# Tuning a minibinder against a Marinomonas immunity-domain protein

The target is the immunity MXAN-0049 protein domain-containing protein from *Marinomonas spartinae*.

Target sequence: MNNNTTVFSITYDIESFPILEEVSLELTIQATSGDLLDLHGKPLSKKWTPLNLKWFYDDQNLENGLPDIALWRAGEYACSEEILPIIKKITKNSCEFLPLKVGEANWFAIHTLKTVDAIDREQTIFNLRANGKVNRTKKFKKLVLKSDVINEAGLCHVKDAGLHTYCSEAFHSEITNMGIRGLIFNKRQTS

Starting binder: MKKEKRKIFALFIQVKKQLKGIGADDEEIDEFLEDLLEEAQKKAESKDEDLYSAAYRTAFKRLLS

All structures and outcomes here are computed rather than measured, with each effect judged by comparing predicted interfaces.

## Trial 1: Q14R+K17A

What happens when a positive charge moves along the binder's first helix? Gln14 rests against the target's Leu25 and Leu37, and Lys17 also meets Leu37.

The pair is predicted to be advantageous and becomes the template, the design on which further substitutions are made. Arg14 keeps both leucine contacts, lies alongside the target's Arg73 and forms a salt bridge with its Glu22, while Ala17 still reaches Leu37. Arginine plausibly suits this spot because its stem can cover greasy side chains while its tip finds an acid, though K17A may contribute too.

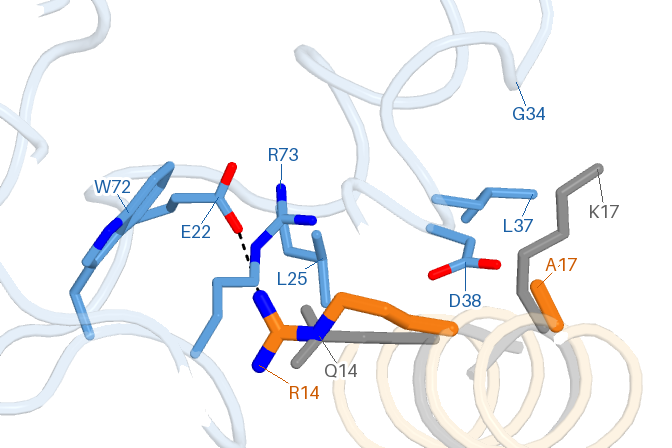
Q14R+K17A near the target's Glu22, Leu25, Leu37 and Arg73, with old side chains gray, new ones orange and target residues blue. These views use one predicted model apiece and draw its polar contacts as dashes; the discussion ignores those that don't recur across predictions.

## Trial 2: K7E+E28Q

How does the binder take a charge reversal and a neutralized acid? Lys7, in helix 1, only grazes the target's Glu26. Glu28, in helix 2, forms a salt bridge with the target's Arg129 and a hydrogen bond to the backbone of Arg136.

The prediction is severely damaging, so the template stays. Glu7 gains hydrogen bonds to the target's Ser24 and Leu25 backbone but sits near the like-charged Glu26. Gln28 remains against Arg129 without the salt bridge, and the binder's Asp25 loses its own bridge to that arginine. Disturbing this charged cluster is a likely cost, even though the binder's Glu31 steps in.

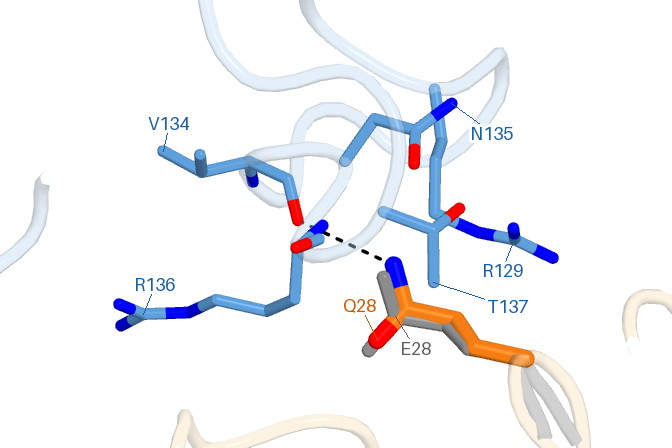
E28Q beside the target's Arg129, Val134 and Arg136.

## Trial 3: I22L+L63M

Can one hydrophobic side chain stand in for another? The binder's Ile22, late in helix 1, touches the target's Gly162 and Leu163. Leu63, in helix 3, touches the target's Ala74 and Leu163.

These conservative swaps are predicted to be highly damaging and are dropped. Both new residues keep the same partners, and the binder's Leu64 merely loses its packing with the target's His164. Exact shape may matter around Leu163, but the contacts do not explain so large an effect.

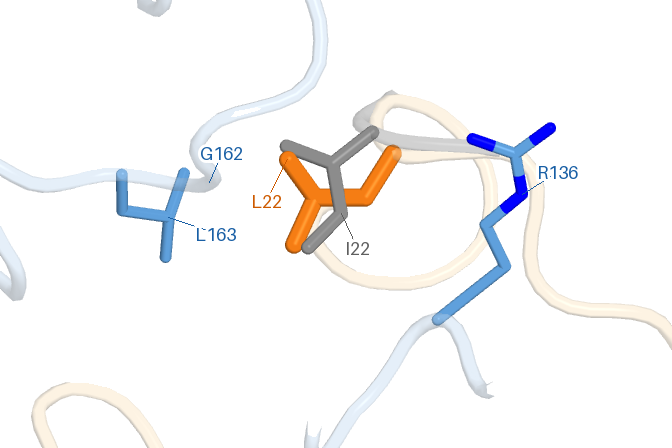
I22L next to the target's Gly162 and Leu163.

## Trial 4: Q18W+L64T

What if one side chain grows while another shrinks? The binder's Gln18 leans on the target's Leu163. Leu64, near the binder's end, nestles among the target's Leu71, Ala74, Leu163 and His164, with a backbone hydrogen bond to the histidine.

The combination is predicted to be very damaging, leaving the template unchanged. Trp18 extends to the target's Arg73 and Ala74, but Thr64 retains only Ala74, which the binder's Phe60 no longer touches. Threonine is probably too short and polar to replace leucine here, and the bulky tryptophan may also displace its neighbors.

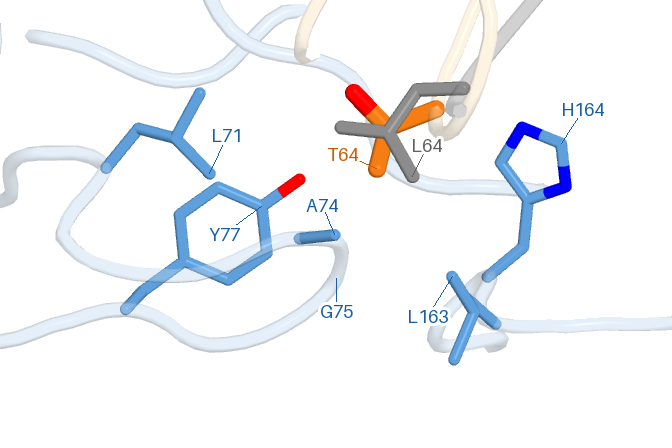
L64T among the target's Leu71, Ala74, Leu163 and His164.

## Trial 5: Q18E+D35E+A55V

What does a small change in each helix do? The binder's Gln18 touches the target's Leu163, while Asp35 and Ala55 have no lasting contact with the target.

This set is predicted to be advantageous, and it becomes the new template. Glu18 keeps Leu163, Glu35 forms a salt bridge with the target's Lys138, and Val55 stays out of the interface. The binder's Arg6 also pairs with the target's Glu26. Glutamate's extra carbon may be what brings Lys138 within reach, but no substitution is tested separately.

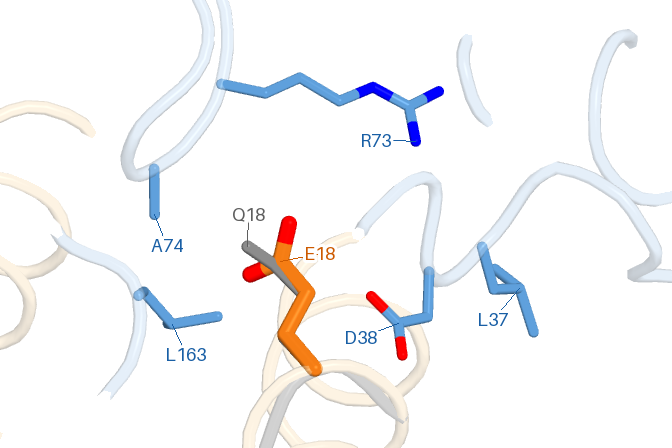
Q18E near the target's Arg73, Ala74 and Leu163.

## Trial 6: R14Y+D25Q+S65F

How do aromatic rings and an amide compare with the existing polar residues? The binder's Arg14 bridges to the target's Glu22 and covers Leu25, Leu37 and Arg73. Asp25, in the loop after helix 1, pairs with the target's Arg129, and the terminal Ser65 brushes its Lys139 and His164.

The trio comes out as damaging in the prediction and is not kept. Tyr14 bonds to the backbone of the target's Ala74 but gives up Glu22 and Leu25, and Gln25 lets go of the target. Phe65 settles against target residues Thr137 to Lys139, which apparently cannot make up for the lost charge pairs.

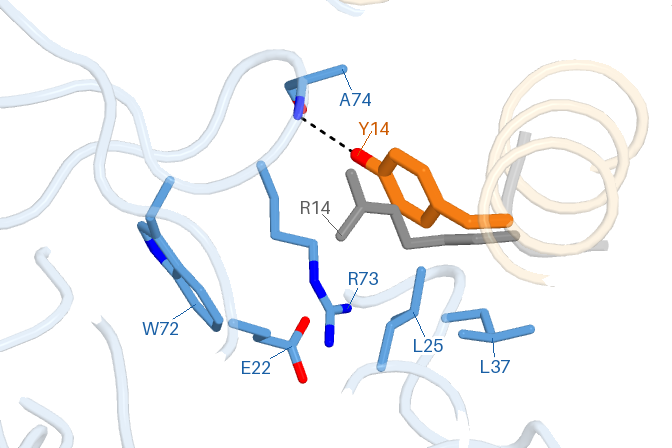
R14Y among the target's Glu22, Leu37, Arg73 and Ala74.

## Trial 7: R14N+A24L+F32R

What follows from moving the arginine to helix 2 and enlarging a loop residue? The binder's Arg14 pairs with the target's Glu22, Ala24 skims its Arg136 and Thr137, and Phe32 rests on Thr137.

The predicted effect is severely damaging, and the template stands. The binder no longer finds a reliable placement, so new contacts cannot be read. Asparagine is uncharged and much shorter than arginine, and Arg32 brings a positive charge toward a basic stretch of the target. Either could be responsible, as could Leu24.

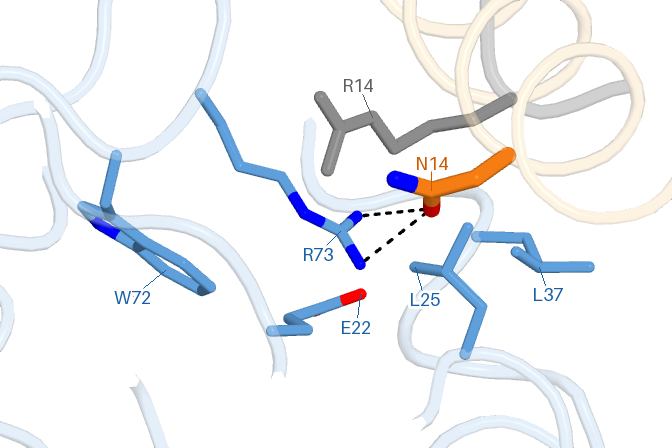
R14N with the target's Glu22, Leu25, Leu37 and Arg73.

## Trial 8: R6E+E28L

How much do the charges at positions 6 and 28 matter? The binder's Arg6 pairs with the target's Glu26, while Glu28 holds the target's Arg129 and the Arg136 backbone.

Changing both is predicted to be strongly damaging, so neither substitution is carried forward. The binder shifts on the target, Glu6 loses contact, and Leu28 touches only Arg136. A new bridge from the binder's Glu18 to the target's Arg73 does not rescue it. As in trial 2, the acid at 28 looks important, although repulsion between Glu6 and the target's Glu26 could share the blame.

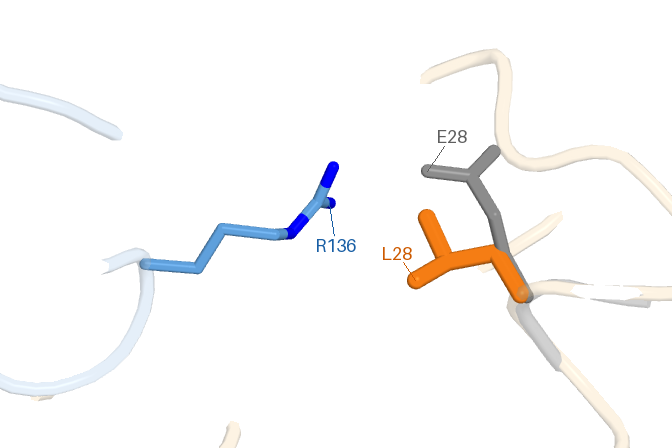
E28L by the target's Arg136, with the old binder laid onto the new pose.

## Trial 9: A17M+L19R+Y56F

What about longer side chains in helix 1 and one less hydroxyl in helix 3? The binder's Ala17 meets the target's Leu37, and Leu19 meets Thr137. Tyr56 lies on the target's Ile19, Glu21 and Phe56 and hydrogen bonds to its Leu20 backbone.

The set is rejected, with a heavily damaging prediction and no dependable docked structure. Arg19 might be unwelcome near the target's Arg136 and Lys138, but this trial cannot separate the substitutions.

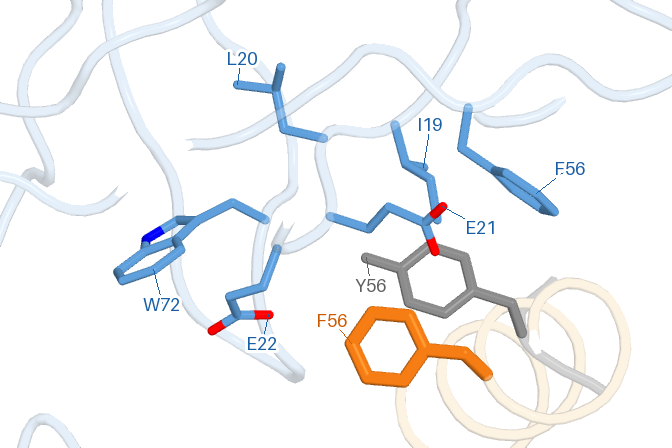
Y56F near the target's Ile19, Leu20, Glu21 and Phe56.

## Trial 10: K7R+L63T+S65L

How does the binder respond to changes near both ends? Lys7 sits near the target's like-charged Lys54, Leu63 contacts its Ala74 and Leu163, and Ser65 just reaches its Lys139 and His164.

Together they are predicted to be damaging, and the template is retained. Arg7 gains a salt bridge to the target's Glu21 but remains near Lys54, and Leu65 stays peripheral. Thr63 keeps Leu163 and loses Ala74, so thinner hydrophobic packing is a plausible cause.

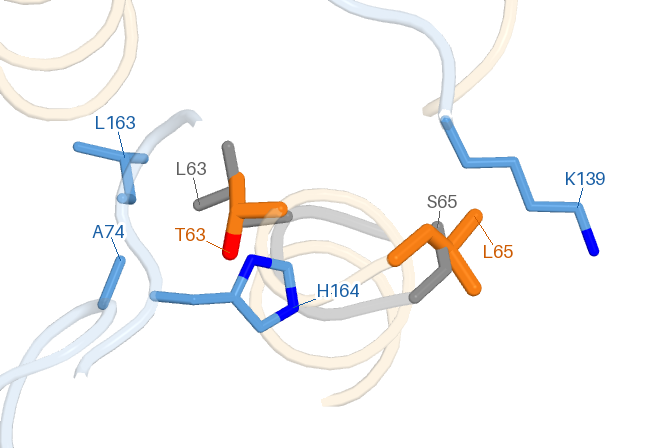
L63T+S65L beside the target's Ala74, Lys139, Leu163 and His164.

## Trial 11: R14L+D25V+Y56W

What if the interface becomes greasier? The binder's Arg14 and Asp25 pair with the target's Glu22 and Arg129, respectively, and Tyr56 bonds to the target's Leu20 backbone.

The prediction is very damaging, and these substitutions are discarded. Leu14 and Trp56 preserve their predecessors' packing partners, Val25 makes no stable contact, and all those polar links disappear. Hydrophobic contact alone seems a poor substitute for the salt bridges, though tryptophan's bulk may also count.

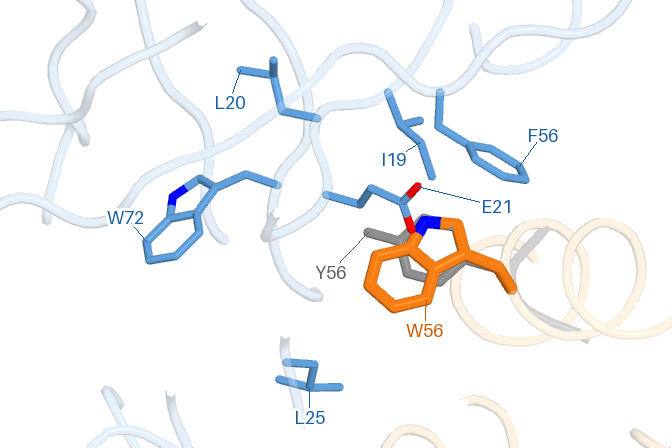
Y56W against the target's Ile19, Leu20, Glu21 and Phe56.

## Trial 12: R14M+L64Y

How do methionine and tyrosine fare in these positions? The binder's Arg14 spans the target's Glu22, Leu25, Leu37 and Arg73, while Leu64 sits against its Leu71, Ala74 and His164.

The pair is predicted to be severely damaging and is set aside. Tyr64 adds packing with the target's Thr11 and Gly75 and bonds to the backbone from Arg73 to Gly75. However, the binder's Phe60 loses Ala74, and Met14 loses Glu22 and Leu37. The missing arginine, crowding by tyrosine, or both may outweigh the added contacts.

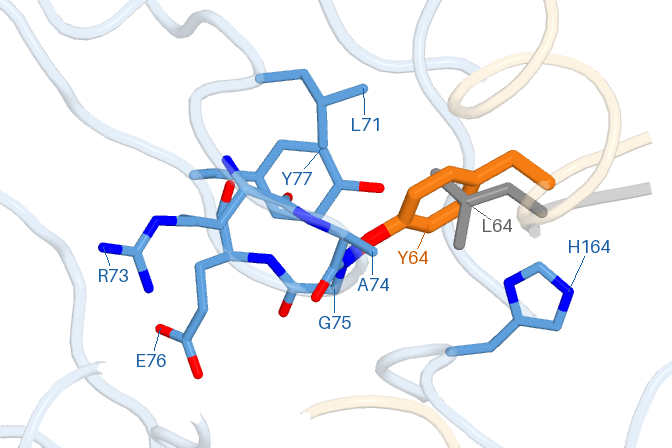
L64Y among the target's Leu71, Arg73, Ala74, Gly75 and His164.

## Trial 13: K7E+Y56F

What happens when two earlier substitutions are paired? The binder's Lys7 lies near the target's Lys54, and Tyr56 combines ring packing with a bond to the target's Leu20 backbone.

They are predicted to be tolerated, with essentially no change, so the template stays. Glu7 hydrogen bonds to the target's Ser24 and the backbone of Leu25 and Glu26, though it lies near the latter's negative charge. Phe56 loses the hydrogen bond but keeps the packing. Unless the effects cancel, neither the lysine nor the hydroxyl is essential, which points toward E28Q in trial 2 and A17M or L19R in trial 9.

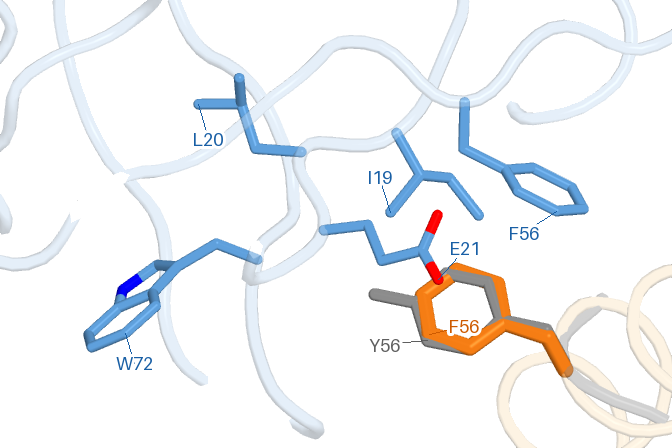
Y56F over the target's Ile19, Leu20, Glu21 and Phe56.

## Trial 14: R14Q+A17F+E28W

How does a return to Gln14 combine with two large rings? The binder's Arg14 pairs with the target's Glu22, Ala17 touches its Leu37, and Glu28 grips its Arg129.

Predicted to be highly damaging, the combination yields no trustworthy binding arrangement and is dropped. The starting binder docks with Gln14, so suspicion falls more on the rings. Phe17 may crowd Leu37, and Trp28 cannot supply a negative charge for Arg129.

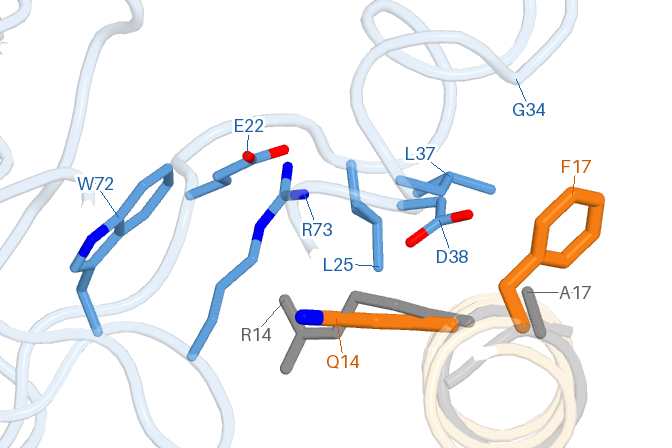
R14Q+A17F near the target's Glu22, Leu25, Leu37 and Arg73.

## Trial 15: A10D+L11R

What do charges do next to the target's Leu25? The binder's Ala10 sits against this leucine, and Leu11 touches it lightly.

Their predicted effect is damaging, and the template is kept. Asp10 still meets Leu25, but Arg11 has no consistent partner, and the binder's Arg14 slips off both Leu25 and Leu37. An acid pressed against a hydrophobic patch may be unsettling the nearby packing.

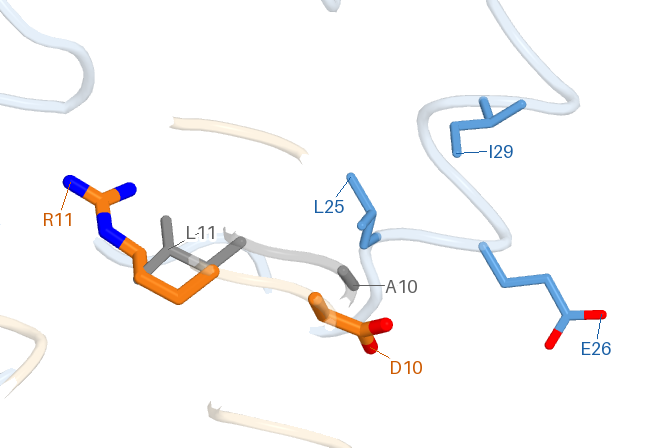
A10D+L11R by the target's Leu25, Glu26 and Ile29.

## The final design

The best design is the template from trial 5, carrying Q14R+K17A+Q18E+D35E+A55V. It is predicted to improve on the start, and its interface is modelled with confidence.

Final binder: MKKEKRKIFALFIRVKAELKGIGADDEEIDEFLEELLEEAQKKAESKDEDLYSAVYRTAFKRLLS

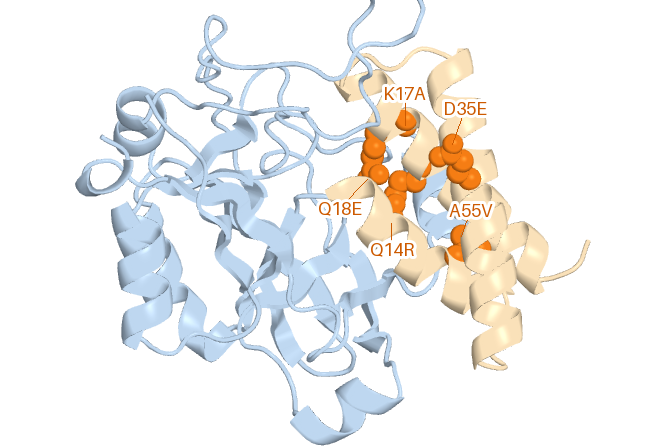
The final complex, with the target pale blue, the binder pale orange and side chains that differ from the start as orange spheres.

## What this target wants from a binder

Every trial changes several residues, so the preferences at single positions are inferences.

In helix 1, the predictions favor arginine at 14, where it covers the target's Leu25 and Leu37 and pairs with Glu22. Every trial replacing it is damaging. Alanines at binder positions 10 and 17 suit the same leucine patch, and Arg6 complements the target's Glu26.

The target's basic stretch appears to want acids: the binder's Asp25, Glu27 and Glu28 around Arg129, and Glu35 for Lys138. The binder's Leu19 and Phe32 provide nonpolar contact with the target's Thr137.

Helix 3 supplies much of the modelled packing. Position 56 accepts tyrosine or phenylalanine against the target's Ile19, Glu21 and Phe56. The binder's Phe60, never varied, spans the target's Ile19 and Leu71 to Ala74. Leucines at 63 and 64, together with Ile22, are favored for the surface around the target's Ala74, Leu163 and His164.

The predictions argue against removing the acids at 25 and 28, putting charges at 10, 11, 19 or 32, and reshaping the side chains at 22, 63 and 64, even conservatively. They favor keeping that packing intact and placing complementary charges around it.